Substitutions in an antibody Fv against ThiS

The target is the sulfur carrier protein ThiS from Vibrio: MSDTEIRFNDKPLVLEKPTSVEQLVKEQELPETGFAIALNNKVLPRSKWADKQLEHGDSVNLFRAIAGG

The starting binder is an antibody Fv: VH: QVQLVQSGAEVKKPGSSVKVSCKASGGSLINYLVGWVRQAPGQGLEWVGSVVMKFGATNYARKFQGRVTITADKSSNIAYMELTSLRFEDTAVYYCARMGVQTDFSEKKSGISALDVWGQGTTVTVSS VL: QSALTQPPSASGSPGQSVTISCTGTYNDIGKYNYISWYQQHAGKVPKLMIFEVNKRASGVPDRFSGSKSGNTASLTVSGLQAEDEADYYCSSLNFDNLYFVFGGGTKLTVL

A model of the two together, with the target as the first chain:
Amino acid sequence: MSDTEIRFNDKPLVLEKPTSVEQLVKEQELPETGFAIALNNKVLPRSKWADKQLEHGDSVNLFRAIAGG
Amino acid sequence: QVQLVQSGAEVKKPGSSVKVSCKASGGSLINYLVGWVRQAPGQGLEWVGSVVMKFGATNYARKFQGRVTITADKSSNIAYMELTSLRFEDTAVYYCARMGVQTDFSEKKSGISALDVWGQGTTVTVSS
Amino acid sequence: QSALTQPPSASGSPGQSVTISCTGTYNDIGKYNYISWYQQHAGKVPKLMIFEVNKRASGVPDRFSGSKSGNTASLTVSGLQAEDEADYYCSSLNFDNLYFVFGGGTKLTVL
Repeated sequence: MSDTEIRFNDKPLVLEKPTSVEQLVKEQELPETGFAIALNNKVLPRSKWADKQLEHGDSVNLFRAIAGG
Repeated sequence: QVQLVQSGAEVKKPGSSVKVSCKASGGSLINYLVGWVRQAPGQGLEWVGSVVMKFGATNYARKFQGRVTITADKSSNIAYMELTSLRFEDTAVYYCARMGVQTDFSEKKSGISALDVWGQGTTVTVSS
Repeated sequence: QSALTQPPSASGSPGQSVTISCTGTYNDIGKYNYISWYQQHAGKVPKLMIFEVNKRASGVPDRFSGSKSGNTASLTVSGLQAEDEADYYCSSLNFDNLYFVFGGGTKLTVL
């Protein structure tokens, strides 16, 4: 398997190139604030998104604040 | 009315471990984060860590990194906090509290992004 | 994580207004609006009073109000009553990193 496949919000997603968490988030056009990422059941601080490369089998889950701030 | 009911008081020796439970009744925790906050005698509130119930996703305060494990049993509506290598300064009341989160962006929101329901607290005393 | 700075005590007479400050960094207070205030009577569990800077939690009287200017959040208790005597804690939540920080607390005395 030459492609990287992750689970993104419990759905399979194939990555055609090396992709960081930051790059994935930009492609999803998410708001600037008010959401967080769980990578493999641990919260990944936003400061670490650029340096975290996604690997085959990774689980990425998004969650966000209830009310807008 | 949602209530968070915590396990009973514990007296522990230095170097041992404690595990505190937090069970919700009157509503589900599935769309919530459960946070753990402690208060030493005569002191203020201190954040320990949290778990997003739906995913089991954890985050711990740096001070407790390596000594705390927070877990979720979402089917039973229970969160747990385990603190190991107990010290005298770990003597405190340990609270659980919930905060609303949205995990399915297509659904209507419920709850608020603040600790709106608190457990009754669990007193942990570390003494020799 | 930096603690939020609150005065250790505050006081007022019945009917007066008291403001409690909560100062932090840009990242803790200035940047985000997930700022809350909790009331704790002696021997009781904390109770949410204000969330998102200035929104009252259910059942909280309108004499409690919140605001923010720069890196300082404020809780104002107007029409002070004896039952308002308690400890008050501010908190901030950086939801992007999902960490909480609390102020050191302010003991409010009603004279």

Numbering runs sequentially along each chain. Binder residues are marked VH or VL, and unmarked residues belong to the target. The site covers the strand containing Phe63, Arg64 and Ala65, the tail beginning at Ile66, and a neighboring stretch from Phe35 to Arg46. Every structure and binding outcome here is a prediction from a computed model, not a measurement. Each variant is compared with the parent sequence, the best design up to that point.

Would proline in place of VL Ala57 outcompete the parent sequence? Plausibly not; their predicted binding is evenly matched. Neither side chain at this CDR-L2 position makes steady contact with the target, so there is probably little to gain or lose. Alanine stays.

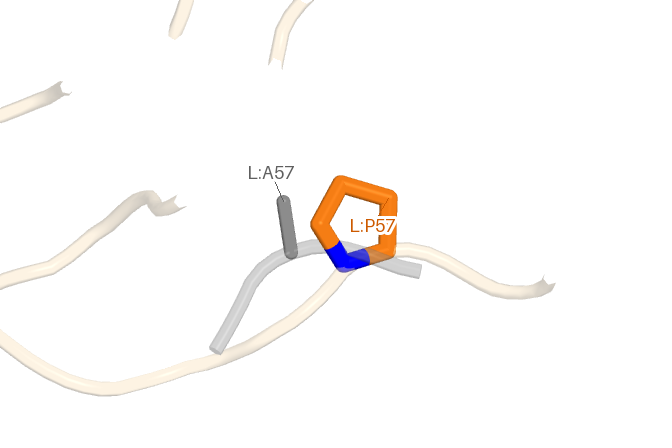
Proline in place of VL Ala57, with the old side chain gray and the new one orange; target residues, blue in these close-ups, are too distant to appear. Dashes in these pictures mark polar contacts in a single prediction; the description keeps to bonds found in a majority of the models.

What would you anticipate from valine in place of VH Thr58 together with tyrosine in place of VH Ser113? A decline in predicted binding. The valine keeps the backbone hydrogen bonds to Asn41 and Val43. The tyrosine lies against Ala65 and Ile66 but gives up serine's hydrogen bond to the Ile66 backbone, and VH Gln102 loses a hydrogen bond to Arg64. Those losses may outweigh the added contact, though neither substitution can be blamed alone.

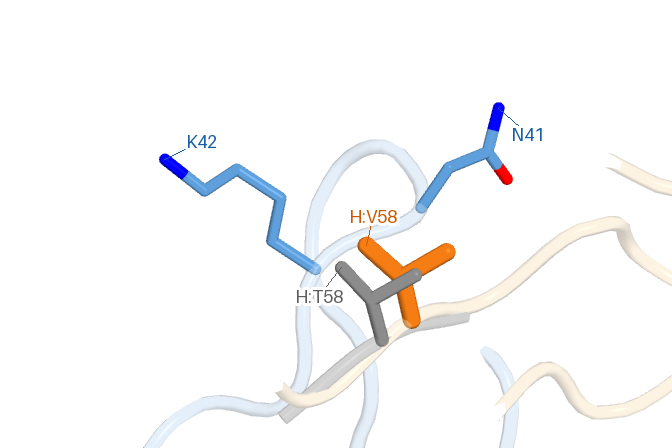
Valine in place of VH Thr58, shown with Asn41 and Lys42.

Is aspartate in place of VH Ser110 an improvement? No, it is predicted to be on par. Both residues only graze Ile66 from CDR-H3, and the new charge finds no partner on the target. The parent sequence is unchanged.

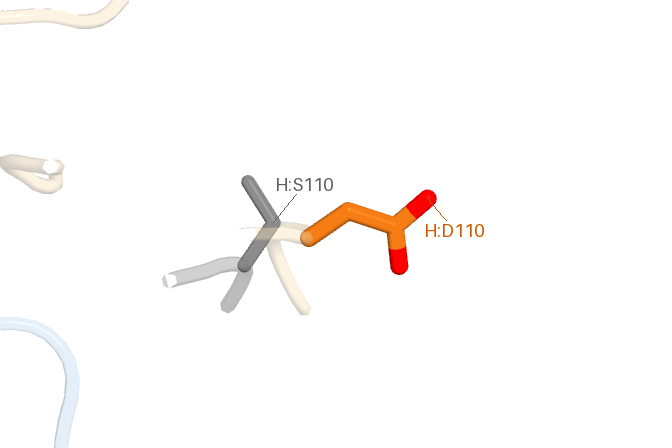
Aspartate in place of VH Ser110, with no target residue near enough to draw.

Is glutamine in place of VH Val101 likely to strengthen binding? No, the model suggests it weakens it. Valine in this CDR-H3 position brushes Arg64 and Ile66. Glutamine also reaches toward Phe63 and Ala65, but makes no firm contact or hydrogen bond. A polar amide is probably ill suited to these largely nonpolar surroundings.

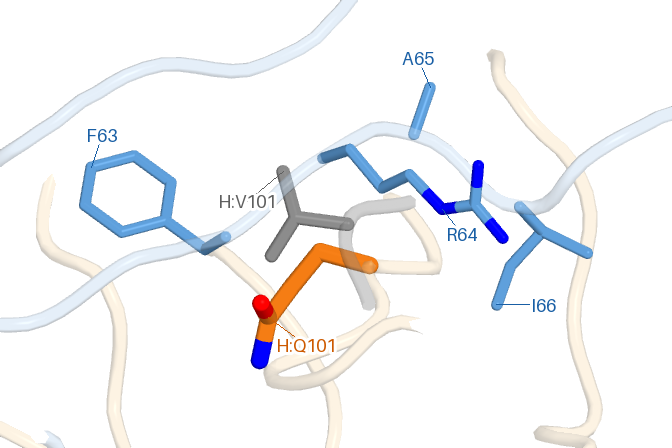
Glutamine in place of VH Val101, shown with Phe63, Arg64, Ala65 and Ile66.

Does arginine in place of VH Gly56 improve, impair or maintain binding? It is predicted to improve it. Like glycine, the arginine hardly touches Asn41, so its own contacts do not explain the gain. Nearby, VH Phe55 picks up Ala38 and VH Ala57 shifts from Asn41 to Lys42, while VL Asp96 gains a backbone hydrogen bond with Arg46. Replacing a flexible glycine may settle CDR-H2 into a better position. VH Arg56 joins the parent sequence.

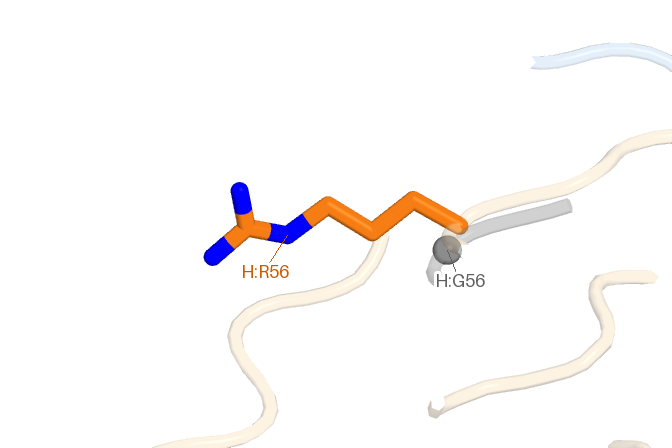
Arginine in place of VH Gly56, with no target residue within drawing range.

Would tryptophan in place of VH Lys109 outcompete the parent sequence? Plausibly not; the two look level in the model. Lysine rests against Ile66 and hydrogen-bonds to the Ala67 backbone, whereas tryptophan keeps only the Ile66 contact. Its broad nonpolar face may just make up for the lost bond. Lysine stays.

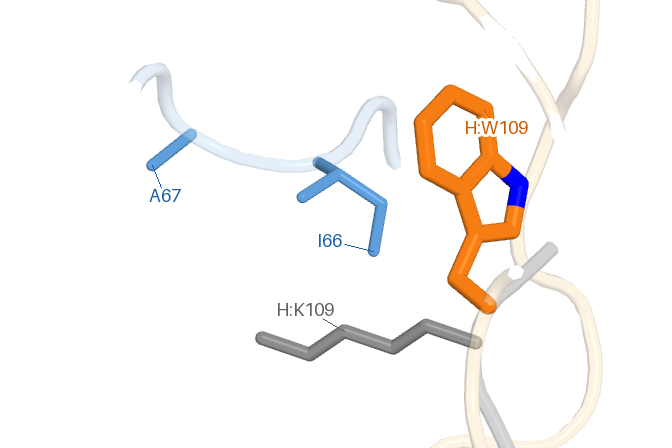
Tryptophan in place of VH Lys109, shown with Ile66 and Ala67.

What would you expect from phenylalanine in place of VH Val52? A large decline in predicted binding. Both side chains meet Phe63, but with the ring present, VH Phe55 loses Ala38, VH Ala57 loses Lys42 and VH Gln102 loses a hydrogen bond to Arg64. New backbone bonds from CDR-H3 to the tail do not compensate. The space beside Phe63 seems to fit valine and to be crowded by a ring.

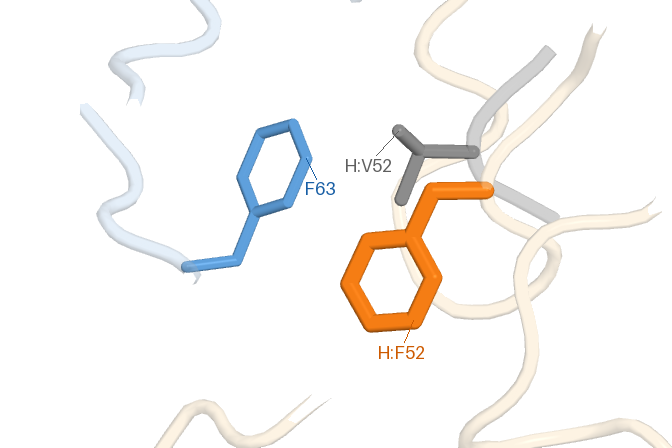
Phenylalanine in place of VH Val52, shown with Phe63.

Is isoleucine in place of VH Val101 an improvement? Yes, a predicted improvement. In the current parent sequence the valine lies against Phe63, and isoleucine does the same. Its extra carbon probably fills the space more completely while keeping it nonpolar, as glutamine did not. VH Ile101 is carried forward.

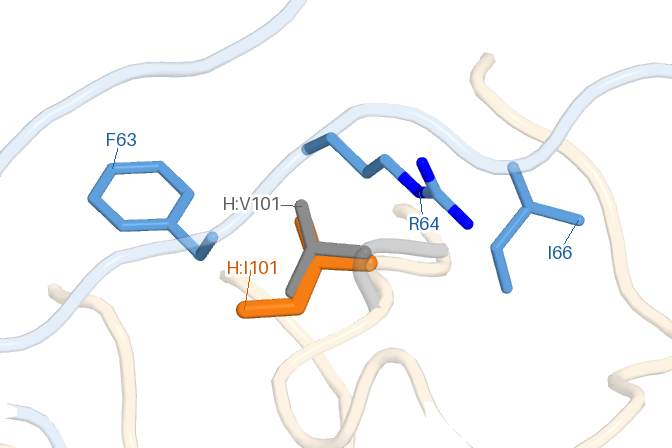
Isoleucine in place of VH Val101, shown with Phe63, Arg64 and Ile66.

Is leucine in place of VH Ile101, combined with proline in place of VL Ala57, likely to strengthen binding? Yes, likely, according to the model. Leucine keeps the Phe63 contact, VH Ala57 gains one with Ala38, and the proline still has no steady target contact. Proline alone was neutral earlier, which points to leucine's different branching as the source of the gain, though leucine is not tested by itself. Both substitutions enter the parent sequence.

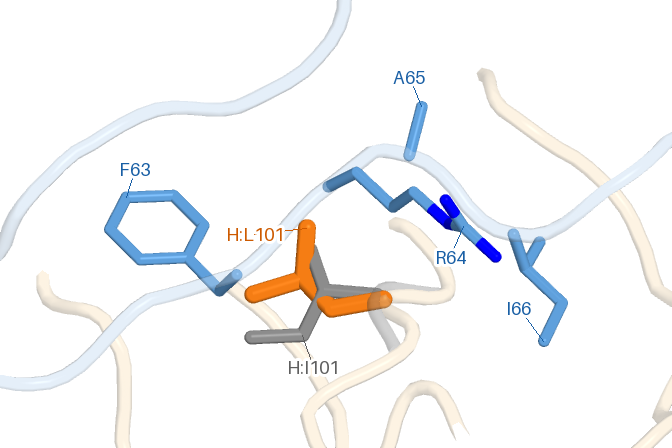
Leucine in place of VH Ile101, shown with Phe63, Arg64, Ala65 and Ile66.

Does alanine in place of VH Thr58 improve, impair or maintain binding? It likely maintains it, by prediction. Threonine's side-chain hydrogen bond to the Asn41 backbone disappears, as does a bond from the VH Phe55 backbone to Asn41. The main-chain pairing with Asn41 and Val43 survives, and appears to be what matters here. Threonine is retained.

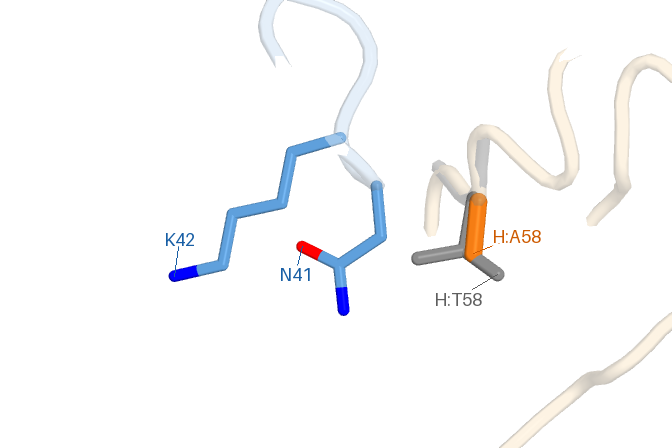
Alanine in place of VH Thr58, shown with Asn41 and Lys42.

Would tryptophan in place of VH Phe55, with tyrosine in place of VL Phe95, outcompete the parent sequence? No, it is predicted to lose. Tryptophan preserves the contacts with Ala38, Asn61 and Phe63. In CDR-L3, tyrosine gains Gly34 and a hydrogen bond to the Ala65 backbone, but leaves Ala36 and Phe63. Satisfying the hydroxyl may pull the ring out of its nonpolar seat, although the tryptophan could share responsibility.

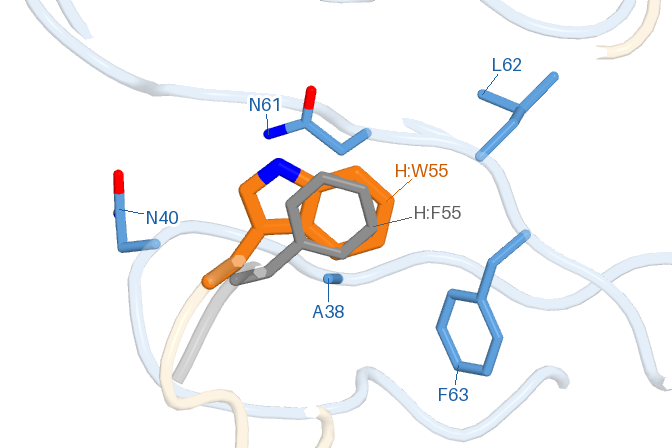
Tryptophan in place of VH Phe55, shown with Ala38, Asn61 and Phe63 among its neighbors.

What would you anticipate from aspartate in place of VH Ser113 plus isoleucine in place of VL Phe95? A drop in computed binding. Aspartate, like serine, only skims the start of the tail. Phenylalanine spans Phe35, Ala36, Phe63, Arg64 and Ala65, while isoleucine reaches just Gly34 and Arg64. The reduced coverage is a plausible cause, but the added charge may contribute too.

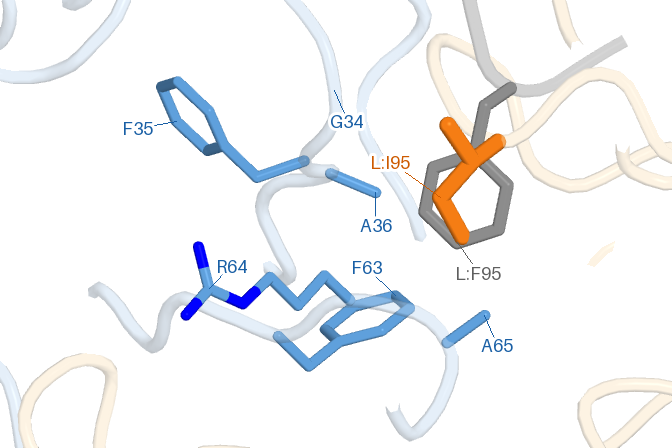
Isoleucine in place of VL Phe95, shown with Gly34 to Ala36 and Phe63 to Ala65.

Is phenylalanine in place of VH Leu101, with leucine in place of VL Phe95, an improvement? No, it is a large predicted step backward. The new VH ring still touches Phe63, but the VL leucine meets only Gly34 and Phe35. VH Phe105 also loses Phe63, and VH Gly100 loses its backbone hydrogen bond with Ile66. The exchange may crowd one side of Phe63 while uncovering another; the two effects cannot be separated.

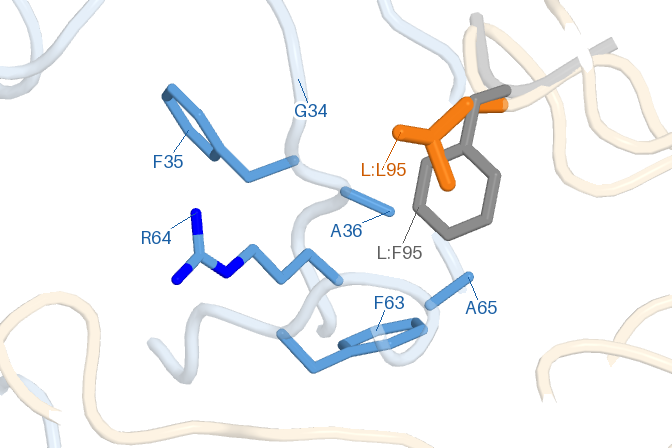
Leucine in place of VL Phe95, shown with Gly34 to Ala36 and Phe63 to Ala65.

Is phenylalanine in place of VH Asn59 likely to strengthen binding? No, predicted binding weakens. Either residue leans on Val43, so the ring acquires no new partner, and the VH Phe55 backbone loses its hydrogen bond to Asn41. The bulk may disturb CDR-H2, but that bond also vanished in the neutral VH Ala58 variant, so the contacts do not fully explain the result.

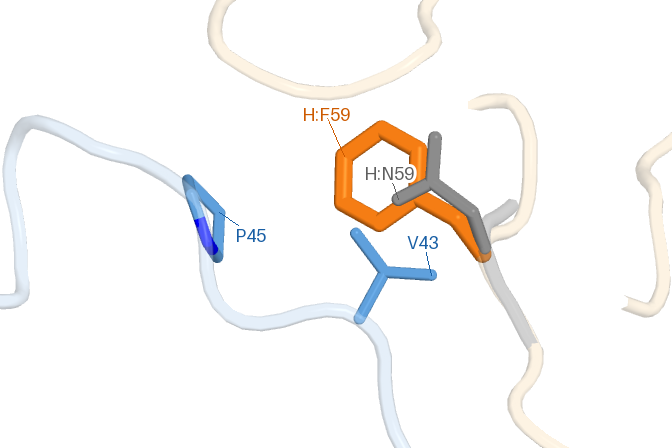
Phenylalanine in place of VH Asn59, shown with Val43 and Pro45.

Does leucine in place of VH Gly111 improve, impair or maintain binding? The prediction is that it impairs it. Glycine's backbone hydrogen-bonds with that of Ala67. Leucine trades this for side-chain contact with Ile66, and the bond between VH Gly100 and Ile66 goes too. Although VH Ser113 gains a bond to Ile66, the tail seems better held where glycine lets the backbones approach closely.

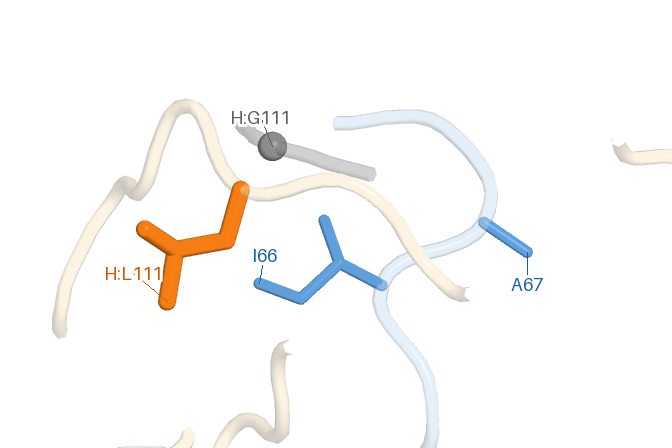
Leucine in place of VH Gly111, shown with Ile66 and Ala67.

Would threonine in place of VH Leu101 outcompete the parent sequence? No, it is predicted to lose by a wide margin. Threonine gives up leucine's contact with Phe63 and only grazes Arg64, Ala65 and Ile66. VL Phe95 loses Phe63 as well. Together with the glutamine result, this suggests the position needs enough nonpolar bulk to reach Phe63 and tolerates polar groups poorly.

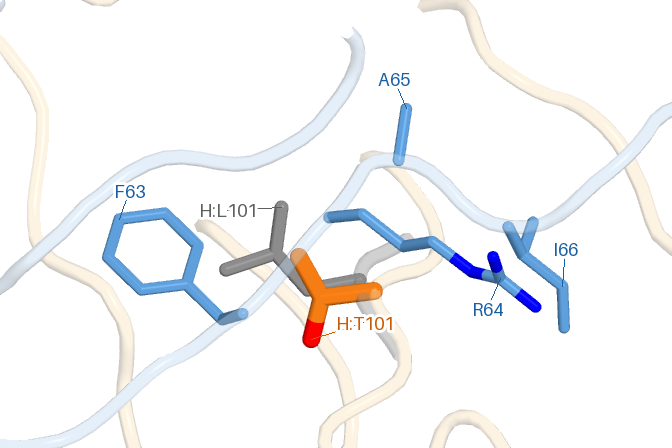
Threonine in place of VH Leu101, shown with Phe63, Arg64, Ala65 and Ile66.

What would you expect from tyrosine in place of VL Leu98? A decline in modeled binding. Leucine bridges Val43 and Phe63. Tyrosine keeps Phe63, adds Ala36 and hydrogen-bonds to the Ala65 backbone, but abandons Val43. Meanwhile VL Phe95 loses Ala36 and Phe63, so the longer side chain apparently displaces a well-placed neighbor.

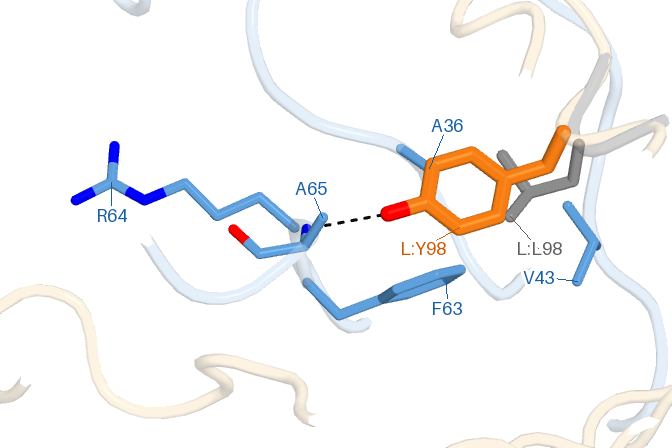
Tyrosine in place of VL Leu98, shown with Ala36, Val43 and Phe63 to Ala65.

Is phenylalanine in place of VH Gly100 an improvement? No, the model puts it a step behind. Glycine makes a backbone hydrogen bond with Ile66, whereas phenylalanine scarcely touches that residue. VH Gly111 switches its backbone bond from Ala67 to Gly68, and VL Glu52 loses its bond to Gly68. The ring probably nudges the tail out of position.

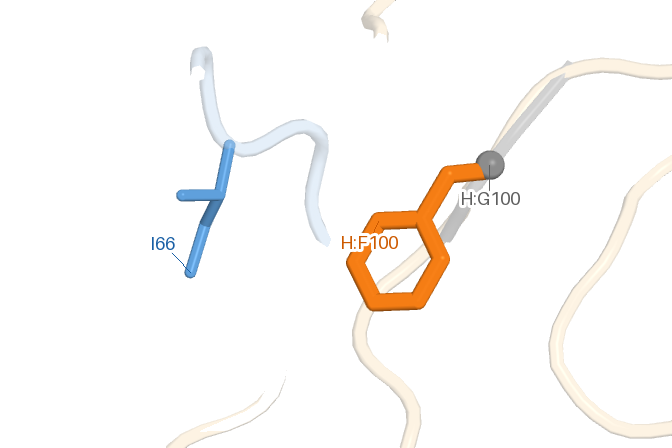
Phenylalanine in place of VH Gly100, shown with Ile66.

The best design overall carries VH Arg56, VH Leu101 and VL Pro57. It is predicted to bind far better than the starting Fv, with a confidently modeled interface: VH: QVQLVQSGAEVKKPGSSVKVSCKASGGSLINYLVGWVRQAPGQGLEWVGSVVMKFRATNYARKFQGRVTITADKSSNIAYMELTSLRFEDTAVYYCARMGLQTDFSEKKSGISALDVWGQGTTVTVSS VL: QSALTQPPSASGSPGQSVTISCTGTYNDIGKYNYISWYQQHAGKVPKLMIFEVNKRPSGVPDRFSGSKSGNTASLTVSGLQAEDEADYYCSSLNFDNLYFVFGGGTKLTVL

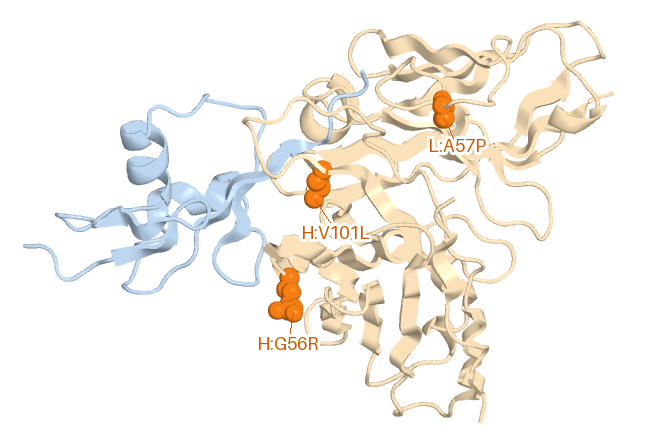
The final complex, with the target pale blue, the binder pale orange and the side chains that differ from the start as orange spheres.

The predictions favor a snug nonpolar collar around the target's Phe63: valine at VH 52, leucine at VH 101 and VL 98, and phenylalanine at VH 55, VH 105 and VL 95. Around it, they favor keeping the backbone pairing of VH 58 with Asn41 and Val43, and glycines at VH 100 and 111 to hold the tail. Arginine is preferred to glycine at VH 56, probably for an indirect reason. The hydrogen bonds from VH Gln102 to Arg64 and the salt bridge from VL Asp96 to Arg46 also support the modeled interface, though neither position was varied.

The predictions argue against polar side chains at VH 101 and against rings at VH 52, VH 59, VH 100 or VL 98. Every variant replacing VL Phe95 also fares worse, always in company with another substitution. An added contact or hydrogen bond appears to be a poor bargain when it loosens the fit around Phe63 or shifts the tail.